Side-chain replacements in an antibody Fv designed against a bacterial DUF4177 domain-containing protein

Target sequence: MSAEETEYRVVETSSVTEEELTRLLNEYAGRGGWTFDGFHFAMREGSHRPSMAFALFHRKLKSEEGGEMC

Starting Fv sequences: VH: QVQLQESGPGLVKPSETLSLTCAVSGYSISSGYYWGWIRQPPGKGLEWIGSIYGSGSTNYNPSLKSRVTISVDTSKNQFSLKLSSVTAADTAVYYCAGSLILDFALENWGQGTLVTVSS VL: QSVLTQPPSVSAAPGQKVTISCSGSSSRIESLYMSWYQQLPGTAPKLLIYDNDKRASGIPDRFSGSKSGTSATLGITGLQTGDEADYYCGTELGHFRFVFGGGTKLEIK

Here is the predicted structure of the unmutated complex.
């Protein structure tokens, strides 16, 4: 009997530009089994441009109860 | 070109703290994803010590965790290792390495520095 | 009990081919992606293969990788005396923990 877990990772950047966001998509998505789930953005008060971006990724891993997973 | 260079004392006395710094050039340390320390006792294999990632989160080899601290100084473009309470078993070549992507493929390595633990 | 197990050594003659195995101890390894590193005598390790079968920049195509289930293989064809080195497999186990295999010494006769 095996279980599966979903591992999430977040890549953050304060360089919220088309170039940097495109780099994150092209360099990270699909590699090492990672699936891109979207961006979230944070705004600074009084700004029309985001100050931070958070790229979300996930992957599926098999869990093994005998392994050293901590 | 990305270059990593270890620096620090090559000789450390037993029970003291081993302290090393990795200087990163040709690339902003904040643009990379994982920065890590690996060691290799003479004639032995590679042992991952730990890594620093994201905005400063760390993870350490469980066998060393109680003695290890890794930190980053983005203003100096450096990251560092402290290993406390050393013994002769901690004598090794110490490498810093970096991964620019999520999959922990360690693309960039320093040349390594031998640290000997001896009185 | 090692998470990744490699043979201690392999040997072959110049011009021949060799494979180096890396066996994972748990089924989690099926979900993971292997990397391979070459360490020439007296030098730092160098990345050869990432994502199981992709060559790092500047690595000639006589180096190849594959993975099936919990086992990975590094293949080297057209062996040269300069290939005499230690070879390590490695993977990230999830939750930011990295592990290396024990290493394999390649001897060229």
């Amino acid at each position: 009997m095996s279980a599966e877990e979903t591992e999430y990772r977040v890549v953050e950047t304060s360089s919220v530009t088309e170039e940097e966001l495109t780099r994150l998509l092209n360099e990270y998505a699909g590699r090492g089994g990672w699936t891109f789930d979207g961006f979230h953005f944070a705004m600074r008060e009084g700004s029309h441009r985001p100050s931070m971006a958070f790229a979300l990724f996930h992957r599926k891993l098999k869990s093994e109860e005998g392994g050293e997973m901590c | 070109q990305v270059q990593l260079q270890e620096s620090g004392p090559g000789l450390v006395k037993p029970s003291e703290t081993l302290s090393l710094t990795c200087a990163v050039s040709g690339y902003s340390i904040s643009s990379g994803y994982y920065w890590g320390w690996i060691r290799q006792p003479p004639g032995k294999g590679l042992e991952w010590i730990g890594s620093i990632y994201g905005s400063g989160s760390t993870n350490y080899n469980p066998s060393l965790k109680s003695r290890v601290t890794i930190s980053v100084d983005t203003s100096k473009n450096q990251f560092s290792l402290k290993l406390s309470s050393v013994t002769a078993a901690d004598t090794a070549v110490y490498y810093c390495a970096g991964s620019l992507i999520l999959d922990f493929a360690l693309e960039n390595w320093g040349q390594g520095t031998l640290v000997t633990v001896s009185s | 009990q090692s998470v990744l197990t490699q043979p201690p050594s392999v040997s072959a003659a110049p011009g021949q081919k060799v494979t180096i195995s890396c066996s994972g101890s748990s089924s989690r390894i099926e979900s993971l992606y292997m990397s391979w590193y070459q360490q020439l005598p007296g030098t730092a390790p160098k990345l050869l293969i990432y994502d199981n079968d992709k060559r790092a920049s500047g690595i000639p195509d006589r180096f190849s990788g594959s993975k099936s289930g919990t086992s990975a293989t590094l293949g080297i064809t057209g062996l040269q005396t300069g290939d005499e080195a230690d070879y390590y497999c490695g993977t990230e186990l999830g939750h930011f923990r990295f592990v290396f295999g024990g290493g394999t010494k390649l001897e060229i006769k």

The site spans the target's strands around Arg9, Val11 and Phe57 to Lys62, the helical residues Leu24 and Tyr28, and the loop from Gly32 to Trp34. At the start, the heavy chain (HC) reaches Tyr28 and Trp34 with its CDR-H3 loop, while the light chain (LC) meets charged residues including Glu5, Arg9, Arg59 and Lys62. Binder residues carry the label HC or LC and are numbered sequentially along each chain; unlabelled residues belong to the target.

All structures and binding outcomes here are computed predictions, not measurements. Each variant is made from the baseline, the best design up to that point, and compared with it.

1. HC Glu107Lys with LC Lys54Gln makes the Fv far more likely to bind, by the model. Neither position, in CDR-H3 and CDR-L2 respectively, holds a lasting contact with the target before or after, so any effect is presumably indirect. The Fv settles differently: HC Asp103 gains a hydrogen bond to Tyr28 and HC Phe104 comes to rest against Gly33 and Trp34, while LC Ser31 loses its hold on Leu61 and Lys62. The credit cannot be divided, and both replacements enter the baseline.

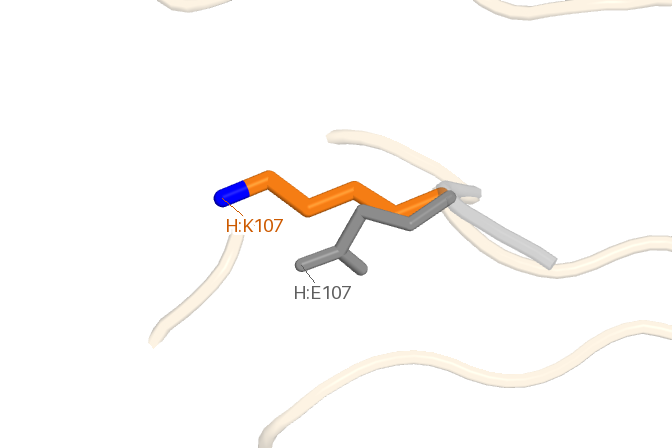
HC Glu107Lys, with the old side chain gray and the new one orange; target residues, blue in these close-ups, are too distant to appear here. Here and below, any dashes link polar atoms that lie close in one sampled model; the text goes by what most predictions agree on, which may be fewer bonds.

2. HC Phe104Glu with LC Leu93Asp is predicted to be much less likely to bind. In the baseline, HC Phe104 lies against Gly33, Trp34 and Arg59, while LC Leu93 in CDR-L3 only grazes Leu61 and Glu64. The model cannot place the variant reliably. Exchanging a broad aromatic face for a carboxylate, which is costly to bury, is a plausible cause, although the acid on the light chain may contribute.

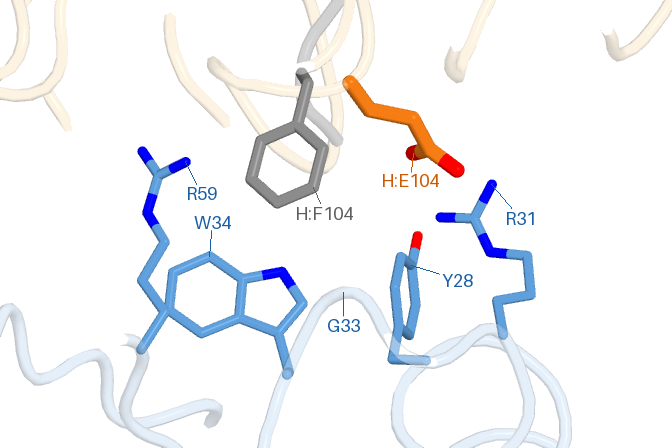
HC Phe104Glu among target Tyr28, Gly33, Trp34 and Arg59.

3. With HC Ser31Asp and LC Ser31Ile, the modelled chance of binding hardly moves. HC Asp31 in CDR-H1 brushes Glu12, Thr13 and Ser14, where the serine had no regular partner. LC Ile31 in CDR-L1 turns a glancing approach into nonpolar contact with Leu61 and Lys62, but LC Arg28 loses its salt bridge to Glu5. The added contact brings no net gain, and the baseline stands.

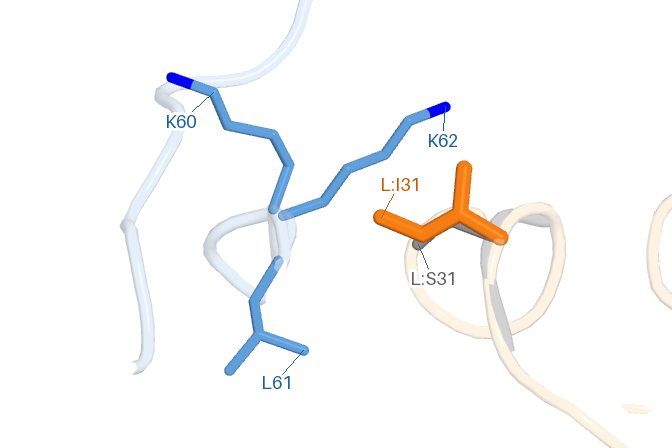
LC Ser31Ile beside target Lys60, Leu61 and Lys62.

4. HC Ile101Tyr and LC Phe96Glu together leave the Fv far less likely to bind in the model. HC Ile101 normally sits against Val11 and hydrogen-bonds to Arg9 through its backbone, while LC Phe96 leans on Arg9. No dependable arrangement emerges for the variant. Tyrosine may be too bulky beside the strand, and glutamate, though opposite in charge to Arg9, lacks the flat face of a ring.

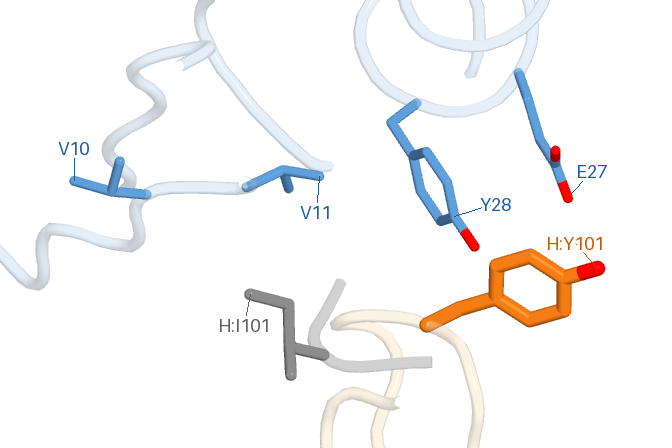
HC Ile101Tyr near target Val10, Val11, Glu27 and Tyr28.

5. The variant carrying HC Leu102Trp and LC Ser27Phe is also much less likely to bind, by the model. HC Leu102 nestles among Arg9, Val11, Tyr28, Trp34 and Phe57, with a backbone hydrogen bond to Trp34, whereas LC Ser27 merely skims Lys62. The variant's position on the target is uncertain. An indole probably fits poorly in the space that leucine fills, though the second replacement clouds that inference.

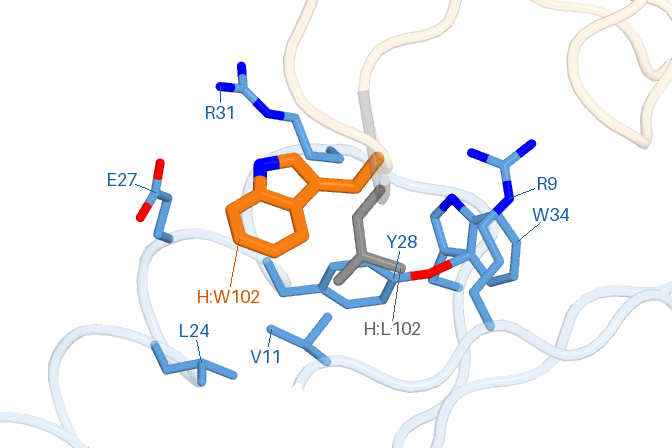
HC Leu102Trp surrounded by target Arg9, Val11, Leu24, Tyr28 and Trp34.

6. LC His95Gln with LC Arg97Ile lowers the predicted likelihood of binding. LC Gln95 keeps the backbone hydrogen bond to Glu7 but loses the ring's close contact with that residue, and LC Ile97 gives up the salt bridge to Glu64. HC Asp103 also loses its hydrogen bond to Tyr28. These acidic target residues may be better served by histidine and arginine in CDR-L3.

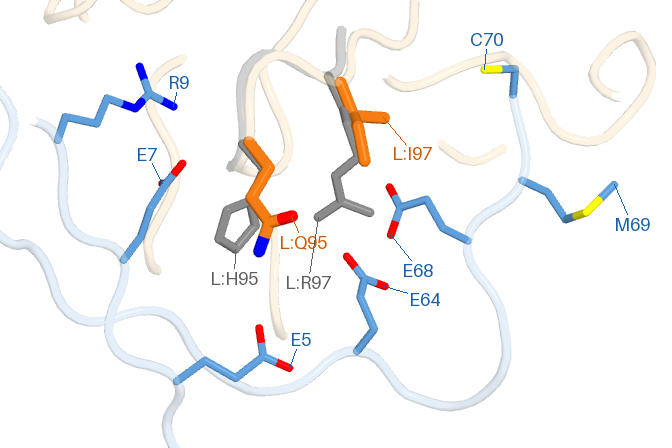
LC His95Gln and LC Arg97Ile with target Glu5, Glu7, Arg9 and Glu64.

7. HC Ser31Lys plus HC Tyr60Ile is about as likely to bind as the baseline, according to the model. These positions, in CDR-H1 and CDR-H2, make no persistent contact with the target in either form, and the lysine does not pair with nearby Glu12. LC His95 picks up a hydrogen bond to Glu5 without evident benefit. Neither replacement is kept.

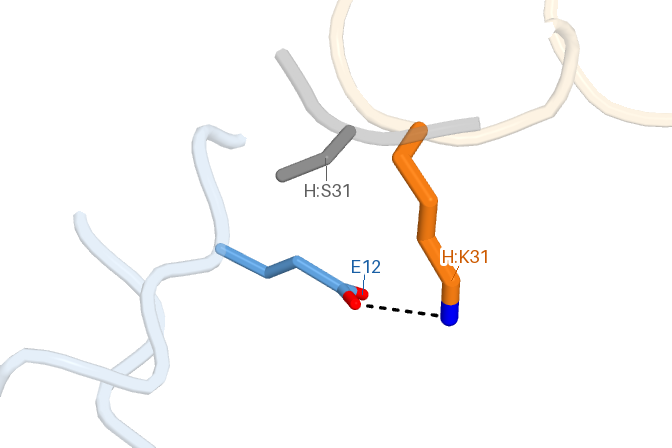
HC Ser31Lys and target Glu12.

8. For HC Leu102His with LC Ser27His, the model finds binding far less likely. HC His102 still meets Tyr28 and Trp34 but loses Arg9, Val11, Phe57 and the backbone hydrogen bond, while LC His27 stays at the margin near Lys62 and Ser63. The Fv moves, pulling HC Phe104 off Gly33 and Trp34 and breaking the bond from HC Asp103 to Tyr28. A flat, polar ring seems a poor substitute for leucine in this largely nonpolar pocket.

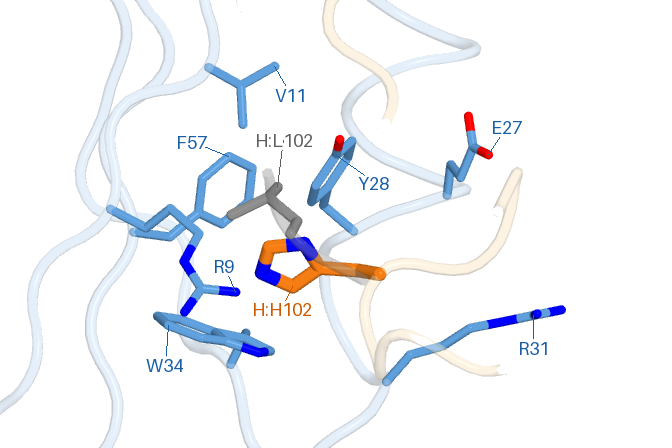
HC Leu102His among target Arg9, Val11, Tyr28, Trp34 and Phe57.

9. HC Asp103Glu with LC Phe96Tyr is less likely to bind, by the model. Longer by one methylene, HC Glu103 leaves Tyr28 and forms a salt bridge with Arg31, and HC Phe104 slips off Gly33. LC Tyr96 rests on Arg9 as the phenylalanine did. The short reach of aspartate may suit Tyr28 better, although the added hydroxyl on the light chain cannot be excluded as a cause.

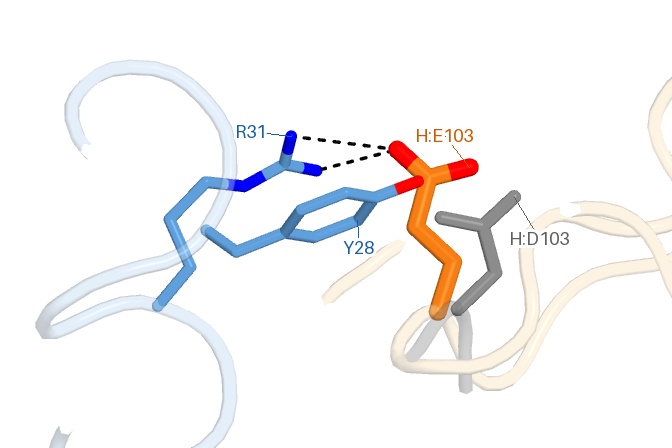
HC Asp103Glu with target Tyr28 and Arg31.

10. Combining HC Asp103Phe with LC Phe98Val reduces the computed likelihood of binding. The new ring spreads over Tyr28, Arg31, Gly32 and Trp34 but cannot make the aspartate's hydrogen bond, and neighbouring HC Phe104 loses Gly33, Trp34 and Arg59. LC position 98 stays clear of the target throughout. The extra surface at HC position 103 appears to come at its neighbour's expense.

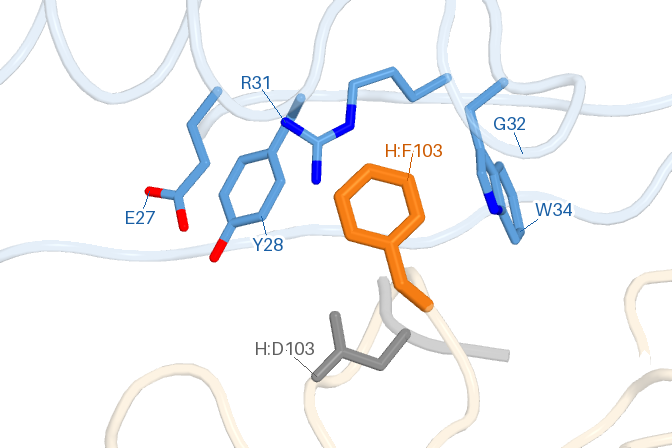
HC Asp103Phe near target Tyr28, Arg31, Gly32 and Trp34.

11. HC Ile101Pro with LC Gly94Ser makes binding much less likely in the prediction. The model finds no reliable placement, so only the old contacts offer clues. Proline restricts the backbone and lacks an amide hydrogen, which could disturb the bond from HC position 101 to Arg9 and its fit against Val11. LC Gly94 lies just within reach of Glu7, Arg9, Arg59 and Leu61, where even a small side chain might intrude.

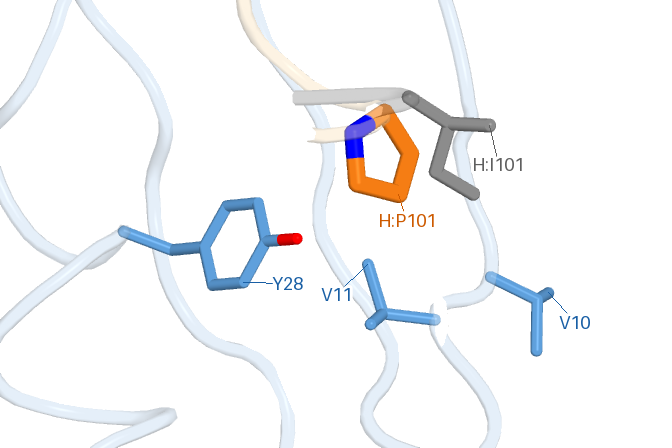
HC Ile101Pro beside target Val10, Val11 and Tyr28.

12. LC Arg28Leu with LC Phe98Val leaves the predicted likelihood of binding essentially unchanged, and the baseline stays. LC Arg28 forms salt bridges with Glu5 and Glu64, touches Leu61 and hydrogen-bonds to the Lys62 backbone; the leucine only grazes Met69. LC Glu30 also loses its salt bridge to Lys62, while LC His95 engages Glu5. These charge pairs seem dispensable, perhaps because water competes for them. LC Val98, again away from the target, appears tolerated, which points to HC Asp103Phe as the trouble in variant 10.

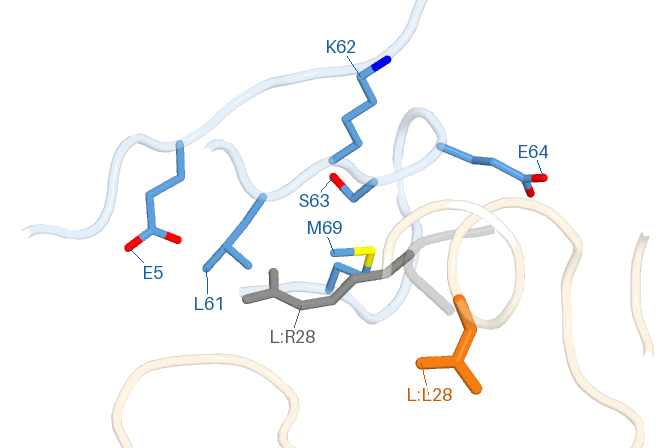
LC Arg28Leu with target Glu5, Leu61, Lys62, Glu64 and Met69.

13. With HC Leu100Phe and LC Leu32Ile, the Fv is more likely to bind, by the model. HC Leu100 scarcely reaches Tyr28, but the phenylalanine lies against Val11, Leu24 and Tyr28, covering a nonpolar patch between strand and helix. LC position 32 remains in slight contact with Arg59 and Leu61. Hydrogen bonds also form from LC Ser31 to the Lys62 backbone and from LC His95 to Glu5. The ring is the likelier source of the gain, though it is not tested alone, and both replacements join the baseline.

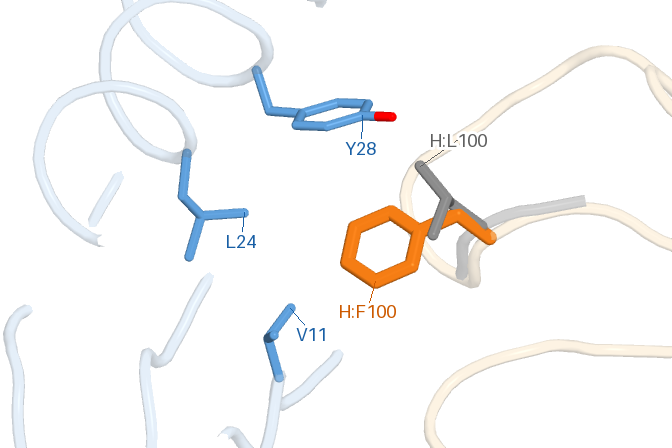
HC Leu100Phe with target Val11, Leu24 and Tyr28.

14. HC Leu102Ile paired with LC Ser26Trp is far less likely to bind in the model. HC Ile102 retains the leucine's contacts and backbone hydrogen bond and adds Arg9, while LC Trp26 loses the serine's faint contact with Gly66. Elsewhere, HC Phe104 slides from Gly33 to Gly32, LC Arg28 releases Glu5 and LC Ser31 loses its bond to Lys62. The contacts do not readily explain so large a drop; isoleucine's earlier branching or the bulky tryptophan could be responsible.

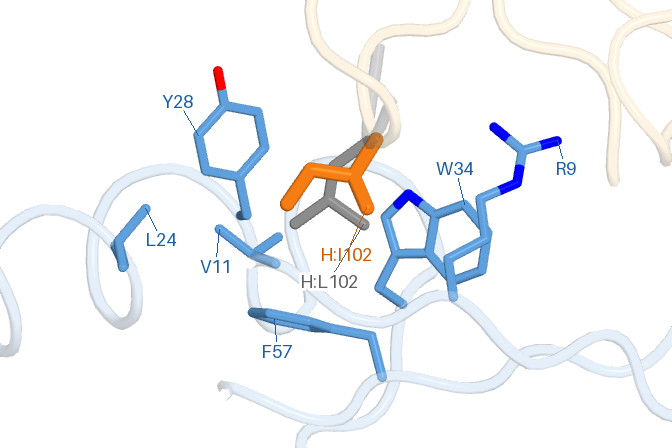
HC Leu102Ile among target Arg9, Val11, Tyr28, Trp34 and Phe57.

15. LC Ser26Asn with LC Ser31Leu is predicted to be neither more nor less likely to bind. LC position 26 remains peripheral, now near Glu68. LC Leu31 trades the hydrogen bond to the Lys62 backbone for nonpolar contact with Leu61 and Lys62. As in variant 3, an aliphatic side chain fits here without clear advantage, and the baseline is retained.

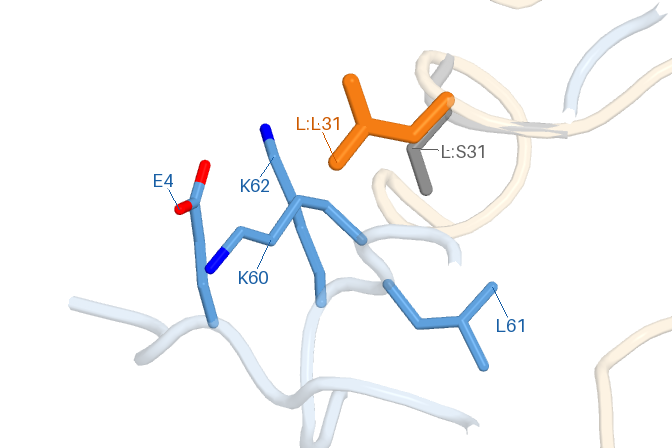
LC Ser31Leu beside target Glu4, Lys60, Leu61 and Lys62.

16. HC Phe100Leu together with HC Phe104Asp is less likely to bind, by the model. The restored leucine touches Tyr28 but not Val11 or Leu24. HC Asp104 abandons Gly33, Trp34 and Arg59 and only brushes Gly32. The result agrees with variants 2 and 13 in suggesting that both rings are useful, without showing how much each supplies.

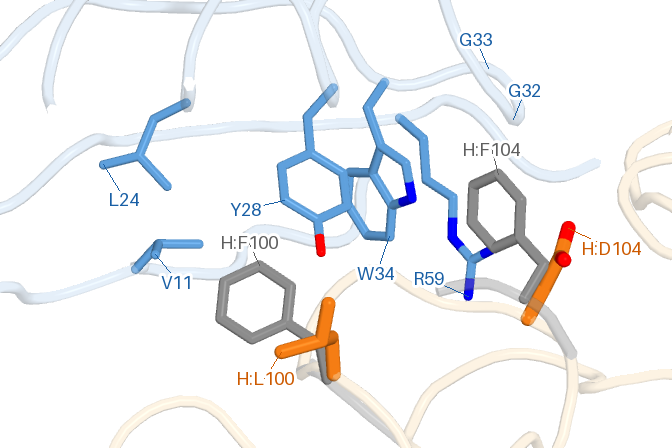
HC Phe100Leu and HC Phe104Asp with target Val11, Leu24, Tyr28, Gly33, Trp34 and Arg59.

17. After LC Tyr33Phe and LC Gly94Arg, modelled binding is much less likely. The variant has no well-defined position on the target. LC Tyr33 lies against Gly33 in the baseline, and phenylalanine preserves its ring, so suspicion falls more on LC Arg94, which puts bulk and positive charge near Arg9 and Arg59. Given variant 11, this position may need glycine's small size or backbone freedom.

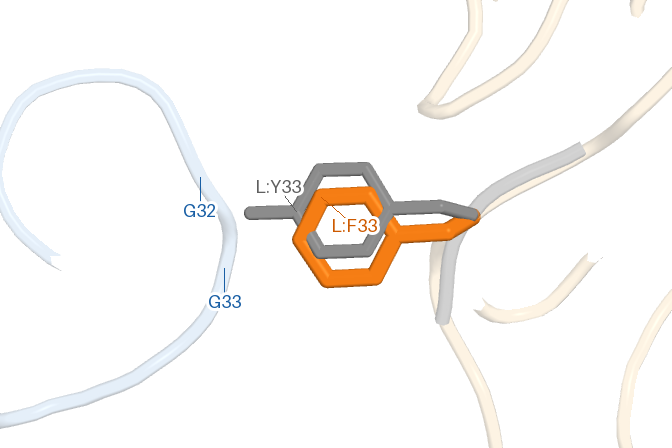
LC Tyr33Phe beside target Gly32 and Gly33.

The best design is variant 13, which differs from the start by HC Leu100Phe, HC Glu107Lys, LC Leu32Ile and LC Lys54Gln. The model places it confidently and finds it far more likely to bind than the starting Fv.

Final Fv sequences: VH: QVQLQESGPGLVKPSETLSLTCAVSGYSISSGYYWGWIRQPPGKGLEWIGSIYGSGSTNYNPSLKSRVTISVDTSKNQFSLKLSSVTAADTAVYYCAGSFILDFALKNWGQGTLVTVSS VL: QSVLTQPPSVSAAPGQKVTISCSGSSSRIESIYMSWYQQLPGTAPKLLIYDNDQRASGIPDRFSGSKSGTSATLGITGLQTGDEADYYCGTELGHFRFVFGGGTKLEIK

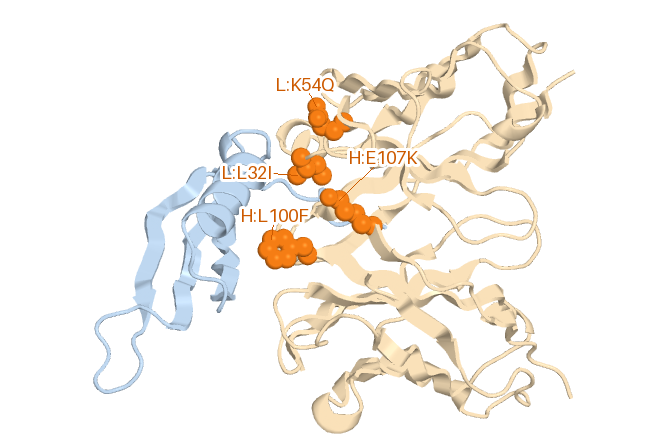
The final complex, with the target pale blue, the binder pale orange and side chains that differ from the start as orange spheres.

The predictions favor a binder that covers the target's nonpolar surface with a closely fitted CDR-H3, although the paired replacements make each positional preference an inference. That means an aromatic HC Phe100 against Val11, Leu24 and Tyr28; an aliphatic HC Ile101 on Val11, with its backbone bonded to Arg9; HC Leu102 among Val11, Tyr28, Trp34 and Phe57; a short, polar HC Asp103 bonded to Tyr28; and an aromatic HC Phe104 across Gly33, Trp34 and Arg59. HC Lys107 and LC Gln54 are favored as a pair despite lying outside the interface.

On the light chain, the favored arrangement keeps LC Glu92 paired with Arg9 and Arg59, glycine at LC position 94, LC His95 beside Glu5 and Glu7, a basic LC Arg97, and the rings of LC Phe96 and LC Tyr33 on Arg9 and Gly33. LC positions 28 and 31 and HC position 31 appear more forgiving. The predictions argue against acids at HC position 104, tyrosine or proline at HC position 101, longer or bulkier side chains at HC position 103, any side chain at LC position 94, and replacing HC Leu102, even with its isomer.